# Sequence variation in an antibody Fv modelled against the tail assembly chaperone of *Schleiferilactobacillus harbinensis*

## Sequences and modelled site

Target, tail assembly chaperone (possibly one domain of it): MEFTQIDASVLEISKPVSVPLTQGNVRKSMGIMREIAKAQLGAEEPDKISAADQDGETAEIKQTIAGLDAQLKIFDDVNDYVIDVLKLTKHQQQKLDDITFTQLTELAGSIAAHILGIADTQPTEDDQKSNGQ

Starting antibody Fv, heavy and light variable domains: VH: EVQLQQSGAELVKPGASVKLSCKASGYTFTRYAIHWVKQRPGQGLEWIGLIFPGAGKTYYNEKFKTRATLTVDKSSSTAYMQLSSLTSEDSAVYYCARSLSFYDFNAMAVWGTGTTVTVSS VL: QIVLTQSPALMAASPGEKVTITCSVSSSIDSDVLHWYQQKSETSPKPWIYGASDLLSGVPIRFSGSGSGTSYSLTISSLEAEDAATYYCQQGDGFTFTFGGGTKLEIK

The predicted pose of the binder on its target:
Amino acid sequence: MEFTQIDASVLEISKPVSVPLTQGNVRKSMGIMREIAKAQLGAEEPDKISAADQDGETAEIKQTIAGLDAQLKIFDDVNDYVIDVLKLTKHQQQKLDDITFTQLTELAGSIAAHILGIADTQPTEDDQKSNGQ
Amino acid sequence: EVQLQQSGAELVKPGASVKLSCKASGYTFTRYAIHWVKQRPGQGLEWIGLIFPGAGKTYYNEKFKTRATLTVDKSSSTAYMQLSSLTSEDSAVYYCARSLSFYDFNAMAVWGTGTTVTVSS
Amino acid sequence: QIVLTQSPALMAASPGEKVTITCSVSSSIDSDVLHWYQQKSETSPKPWIYGASDLLSGVPIRFSGSGSGTSYSLTISSLEAEDAATYYCQQGDGFTFTFGGGTKLEIK
């Protein structure tokens, strides 16, 4: 069983958390990447995006502003992902309430990137030869 | 301003290799994926592969996996594609393209200027 | 492998006409990973529609996109001469990406 190591010090967990590279964790990680992308897109002001004209033509990104229920769903999905993948205890789960949404999404994004093997690292000779798997 | 500046046209012989460059500017190079796309004259777009510059991780279209190699040089913010065992079928324009974001790496948001490769005897 | 089939491959229409281009996907995908590109002669492709329906910056509002599952379309509500181009759909499900064959749109 292959594992990756997650820095979860933002939750006051001092030792890296070992996470197995199972098919289930890979699928969950691909899903959460898309949810984080949607959350970032929905957080942008539509007027700021639509005010950017090029070549004298108006352009608008259709405003995709999630309602309050949709934003809460994304928040809950990211929380659930972190809890499930890191196997957080009830005590550790309480620390999720003490961090910002930005810190939460950065943690979830880091977990997903490590599971998918795309986290920012310094390349080695073996990594360059293998081209990832 | 986000830009992908690609190297100049290449004229090469069959059986040779070519290494194309794509210099990125105006953004943090390691925060976005880089795609490579082929277009033969009068033909459609064909995806070759992608690289995540931070991890160095690559994914390839199976058609190109044995002949294409994607690399990066983080210090110069430059992505490379090497294509070996060239045939006339490899005569094409080759584009690099930056992803929309790290998380949305499947969308090709910023395209390079393209490099024309001509394979002739 | 997911195959994208665009229809028609080639079409011509007059200014002011409504134009619809289709992209059929061999198996169901999430609309969030279906994108459209515009390419004019001798230029790089430009991102045009993101996630089936969201227009990129600079794209005229006469363009729209729709679809889900295996069926997607790009519509121009009132064709203008500058819309003459080739349009490509692209899917990005997982780490295996494919393009449609393209639809070349000409102005009569």

Tail assembly chaperones help phages build their tails. No binding was measured here: every structure and every outcome below was computed by a prediction model. Antibody residues carry the prefix heavy or light and are numbered sequentially along each chain; residues without a prefix belong to the target.

The modelled site combined a helical surface (M30, M33, R34, A37, K38, L41, G109, A113) with the loop from G117 to T121. In the starting model, heavy F52, A55 and K57 covered I118, while heavy F102, Y103 and F105 lay over the helices around M33. The backbone of heavy G54 hydrogen-bonded to that of T121, and heavy K74 formed a salt bridge with D120. On the light chain, D32 paired with K38, Y50 packed against L41, and F95 packed against M30. Each trial below was compared with the parent sequence, meaning the best design up to that point.

## CDR-H2 and the first light-chain loops

Trial 1 joined heavy G54K to light L55R, and the pair was predicted to be strongly damaging. Heavy G54 had held T121 through its backbone, whereas light L55 had no lasting target contact. The model could not place the variant reliably, so its new contacts are unknown. A long side chain where glycine had none may have crowded the loop. The parent sequence was unchanged.

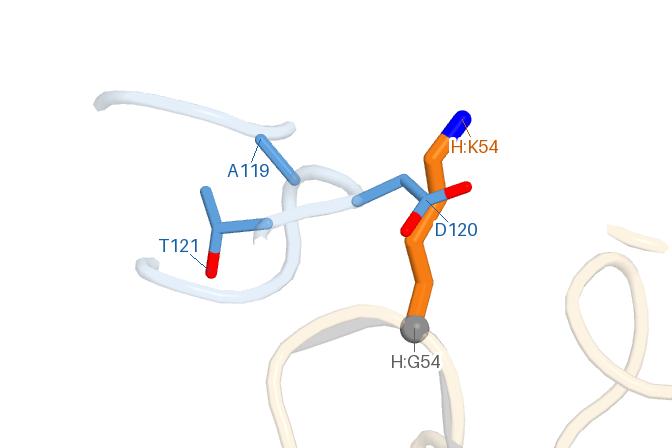
Heavy G54K near A119, D120 and T121, with the old side chain gray, the new one orange and target residues blue; the variant is laid onto the earlier pose. Here and below, any dashes link polar atoms that lie close in one sampled model; the text counts only contacts that most of the models share.

Trial 2 paired heavy A55S with light D30N, and the two were predicted to be tolerated, with no clear change. Heavy S55 still packed on I118, and light N30, like D30 before it, only grazed R34, although the overall pose moved. Serine is nearly as small as alanine, which probably explains why that contact survived. Neither replacement was carried forward.

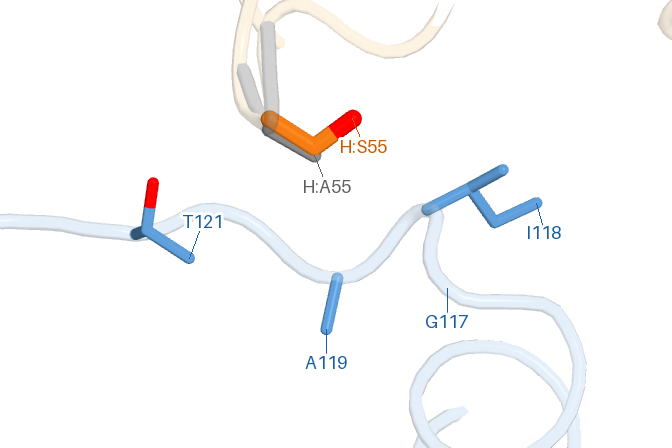
Heavy A55S beside G117, I118, A119 and T121.

Trial 3 brought together light D32Q and light G94E, and this variant outperformed the parent sequence in silico. Light Q32 still packed on K38 but lost the salt bridge, and light E94 made only slight contact with M30, as glycine had. Elsewhere, light D93 gained a salt bridge with R34, and heavy F102 and F105 rearranged over the helices and I118. The new charge pair may have offset the lost one, but the replacements were not separated. Both were carried forward.

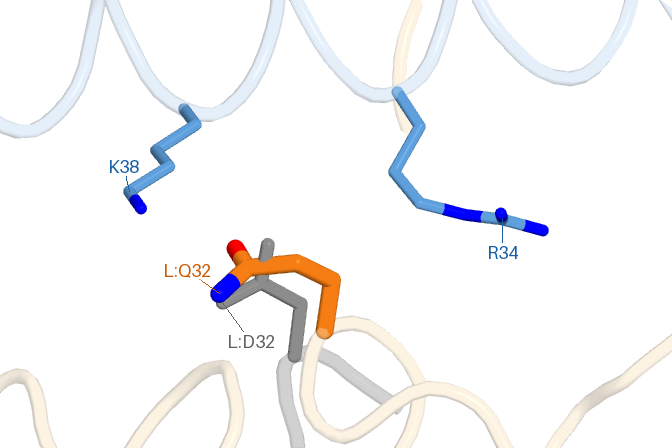
Light D32Q beside R34 and K38.

## The tip of CDR-H3 and the CDR-H2 contacts

Trial 4 replaced two neighbors, heavy Y103N and heavy D104N, and was expected to be a far weaker binder. Heavy Y103 had packed on M33, I36, A37 and Q40, and its side chain had hydrogen-bonded to the backbone of T105; heavy D104 had packed on A37. No dependable pose was returned. Asparagine is smaller than tyrosine and not aromatic, so it probably could not cover the same surface. The parent sequence was retained.

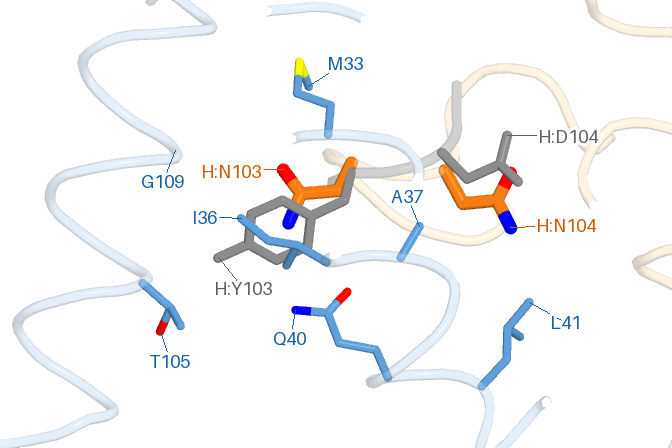
Heavy Y103N and D104N over M33, I36, A37, Q40, L41, T105 and G109.

Trial 5 set heavy G54L alongside light D30W, a combination predicted to be strongly damaging. Heavy G54 had only brushed A119 and D120; leucine packed on D120, while the salt bridge from heavy K74 to D120 disappeared. Light D30 had been paired with R34, and tryptophan merely packed against it. A new salt bridge between light E94 and R27 did not compensate. Nonpolar side chains probably made poor partners for these charged residues. Neither replacement was kept.

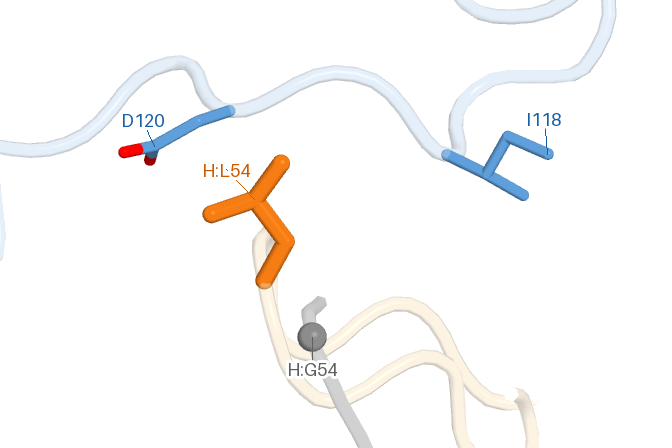
Heavy G54L near I118 and D120.

Trial 6 introduced heavy F52G and heavy Y59E, and the result underperformed the parent sequence by a wide margin in silico. Heavy F52 had packed on I118, and heavy Y59 had lightly touched L116. The variant had no trustworthy pose. Glycine offers no side chain to cover I118, which may have contributed, though the glutamate cannot be excluded as a cause. The parent sequence stood.

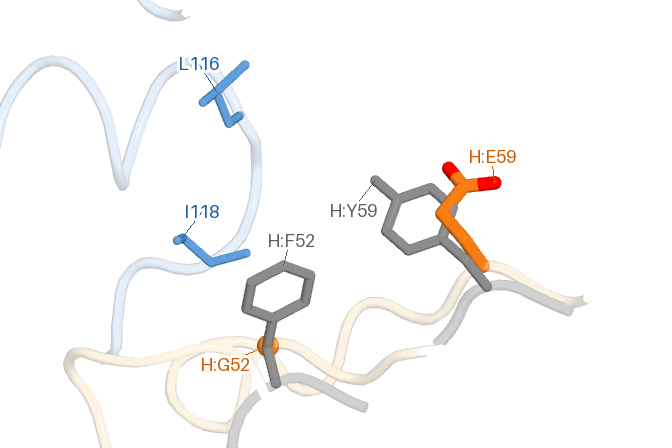
Heavy F52G and Y59E near L116 and I118.

Trial 7 tested heavy F52W with light D30E, and the pair was expected to be a weaker binder. Heavy W52 kept its packing on I118, but light E30 only skimmed R34, where aspartate had formed a salt bridge. The pose shifted: heavy R31 reached D127, while heavy K74 lost D120 and heavy F105 lost I118. The extra bulk of tryptophan may have forced some of this movement. Both replacements were dropped.

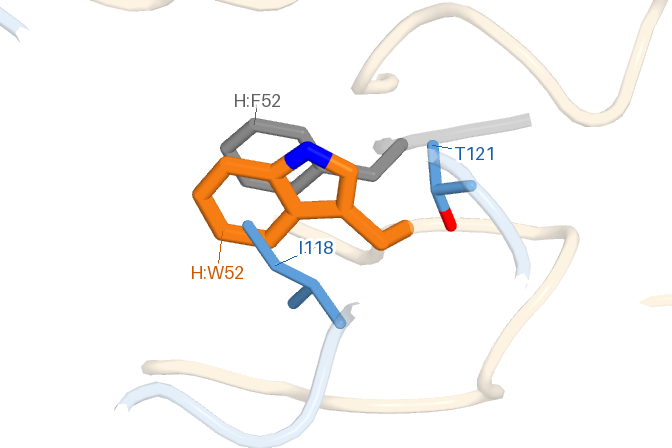
Heavy F52W near I118 and T121.

## The light-chain contacts and CDR-H1

Trial 8 coupled light L56T with light F95Y, which together were predicted to be damaging. The backbone of light L56 had hydrogen-bonded to K48, and threonine made no lasting contact. Light F95 had packed on M30; tyrosine touched M30 and L116 only lightly. Heavy F105 also lost I118 as the pose moved. The added hydroxyl may have suited this nonpolar patch poorly. The parent sequence remained in place.

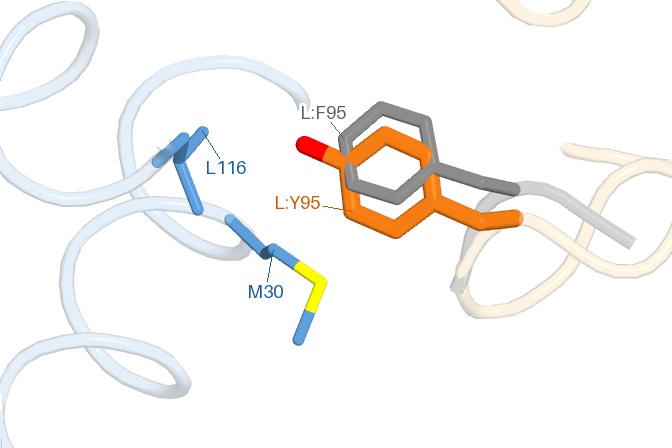
Light F95Y near M30 and L116.

Trial 9 examined heavy R31Y and light Q32W, and this variant underperformed in silico. Heavy R31 had formed a salt bridge with E106; tyrosine instead packed on T121, Q122, P123 and D127. Light W32 still packed on K38, and light D30 turned from R34's charge toward a salt bridge with K38. Heavy F102 lost G109, and heavy F105 lost I118. An uncharged tyrosine cannot replace the charge pairing with E106, a likely part of the cost. Neither replacement was adopted.

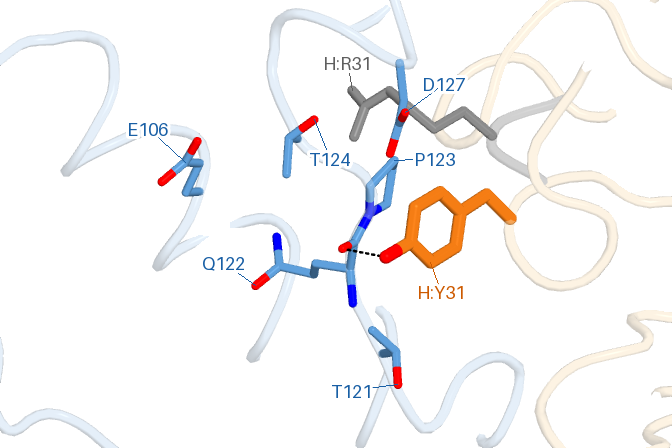
Heavy R31Y near E106, T121, Q122, P123, T124 and D127.

Trial 10 combined light Q32D with light D54I and was predicted to be advantageous. Light D32 packed on K38 and restored the salt bridge that glutamine could not form. Light D54 had only grazed K38, and isoleucine had no steady contact. The regained charge pair is a plausible contributor, but trial 3 had also improved while losing it, and D54I was not tested alone. Both replacements entered the parent sequence.

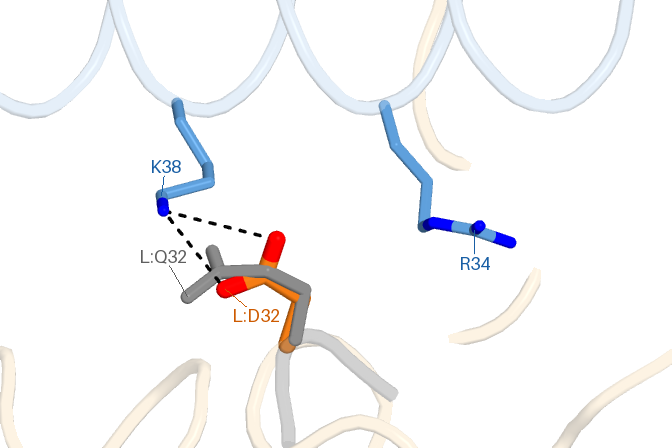
Light Q32D beside R34 and K38.

## CDR-H2 and CDR-H3 around the I118 loop

Trial 11 placed heavy A55M together with light F95M, and the variant was expected to be a much weaker binder. Heavy M55 packed on G117 and A119 instead of I118, while light M95 kept its contact with M30. The pose shifted, and heavy Y103 lost its hydrogen bond to the backbone of T105. Methionine is much larger than alanine and may have pushed the loop out of register. The parent sequence did not change.

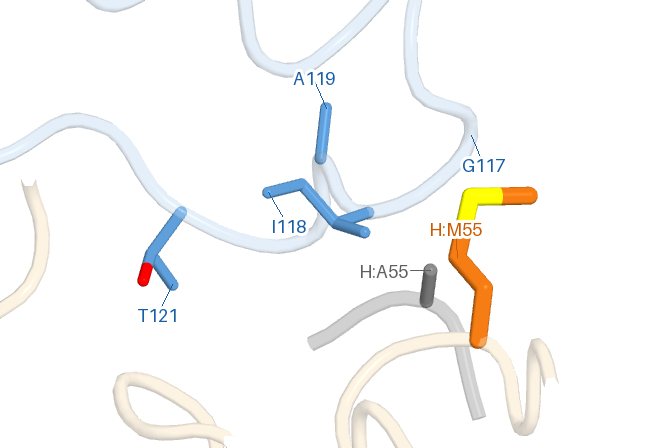
Heavy A55M beside G117, I118, A119 and T121.

Trial 12 joined heavy K57D to heavy F105T, a pair predicted to be strongly damaging. The side chain of heavy K57 had hydrogen-bonded to the backbone of L116, and heavy F105 had packed on L116 and I118. No reliable pose emerged. Threonine offers less nonpolar surface than phenylalanine, a probable factor, but the charge reversal at heavy 57 may also have mattered. Neither replacement was carried forward.

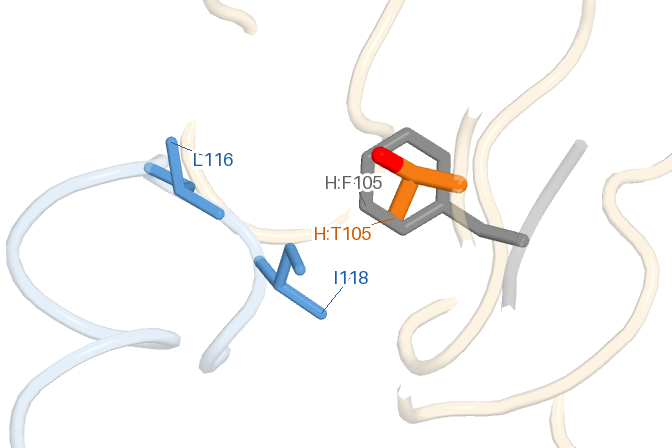
Heavy F105T near L116 and I118.

Trial 13 matched heavy G54R with light Y50F and fell far below the parent sequence in silico. Heavy R54 packed on A119, while light F50 lost the contact that tyrosine had made with L41. As the pose shifted, heavy T30 lost its hydrogen bond to D120, heavy L100 left L41, and heavy Y103 lost T105. Heavy Y59 and light I54 gained contacts, without making up the difference. Arginine's bulk at a glycine position was probably disruptive. The parent sequence was kept.

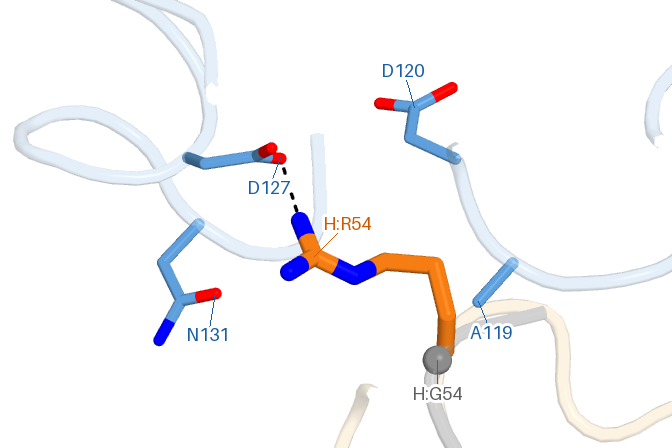
Heavy G54R near A119, D120, D127 and N131, with the old binder laid onto the new pose.

## The CDR-L3 loop

Trial 14 made two light-chain replacements, E94G and F97V, and was expected to be a stronger binder. Light E94 had packed on M30, and glycine only grazed it; position 97 had no steady target contact before or after. Heavy F105 gained M33 and lost L116. These contacts do not explain the gain, and the two replacements were not separated. Both were carried forward.

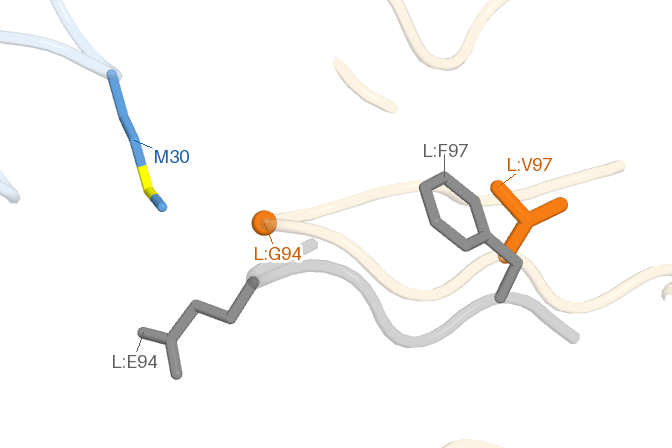
Light E94G and F97V near M30.

## Final sequence and what the site favors

Final antibody Fv, the best of the series: VH: EVQLQQSGAELVKPGASVKLSCKASGYTFTRYAIHWVKQRPGQGLEWIGLIFPGAGKTYYNEKFKTRATLTVDKSSSTAYMQLSSLTSEDSAVYYCARSLSFYDFNAMAVWGTGTTVTVSS VL: QIVLTQSPALMAASPGEKVTITCSVSSSIDSDVLHWYQQKSETSPKPWIYGASILLSGVPIRFSGSGSGTSYSLTISSLEAEDAATYYCQQGDGFTVTFGGGTKLEIK

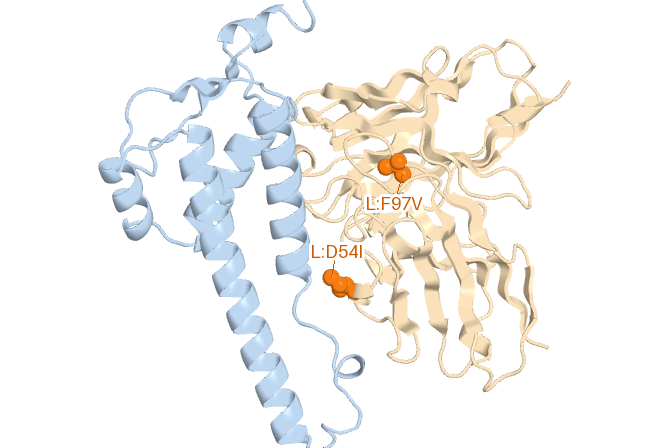
The whole final complex, with the target pale blue, the binder pale orange, and side chains that differ from the start as orange spheres.

Light positions 32 and 94 had returned to their starting residues, so only light D54I and F97V separated this design from the start. It was nevertheless predicted to be far stronger. Neither position made steady target contact, so the source of that gain remains unclear.

The predictions favor an aromatic cover on the nonpolar surface: heavy F52 over I118, heavy F102, Y103 and F105 around M33, and light F95 on M30. Phenylalanine was preferred to the alternatives tried at heavy 52 and light 95, though always in paired trials. Heavy 54 is best left as glycine, since lysine, leucine and arginine all accompanied large predicted losses. Heavy 55 appears to need a small residue: serine was tolerated, whereas methionine came with a large loss.

Charge should be matched to the target. Acids at light 30 and 93 suit R34, light D32 suits K38, heavy K74 suits D120, and heavy R31 suits E106. The evidence at light 32 is mixed, because glutamine also appeared in an improved pair. Light Y50 is worth keeping for its contact with L41. The changes to avoid are bulk at heavy 54 and 55, loss of the CDR-H3 aromatics, and loss of these charge pairs. Because every trial changed two residues, each lesson about a single position remains provisional.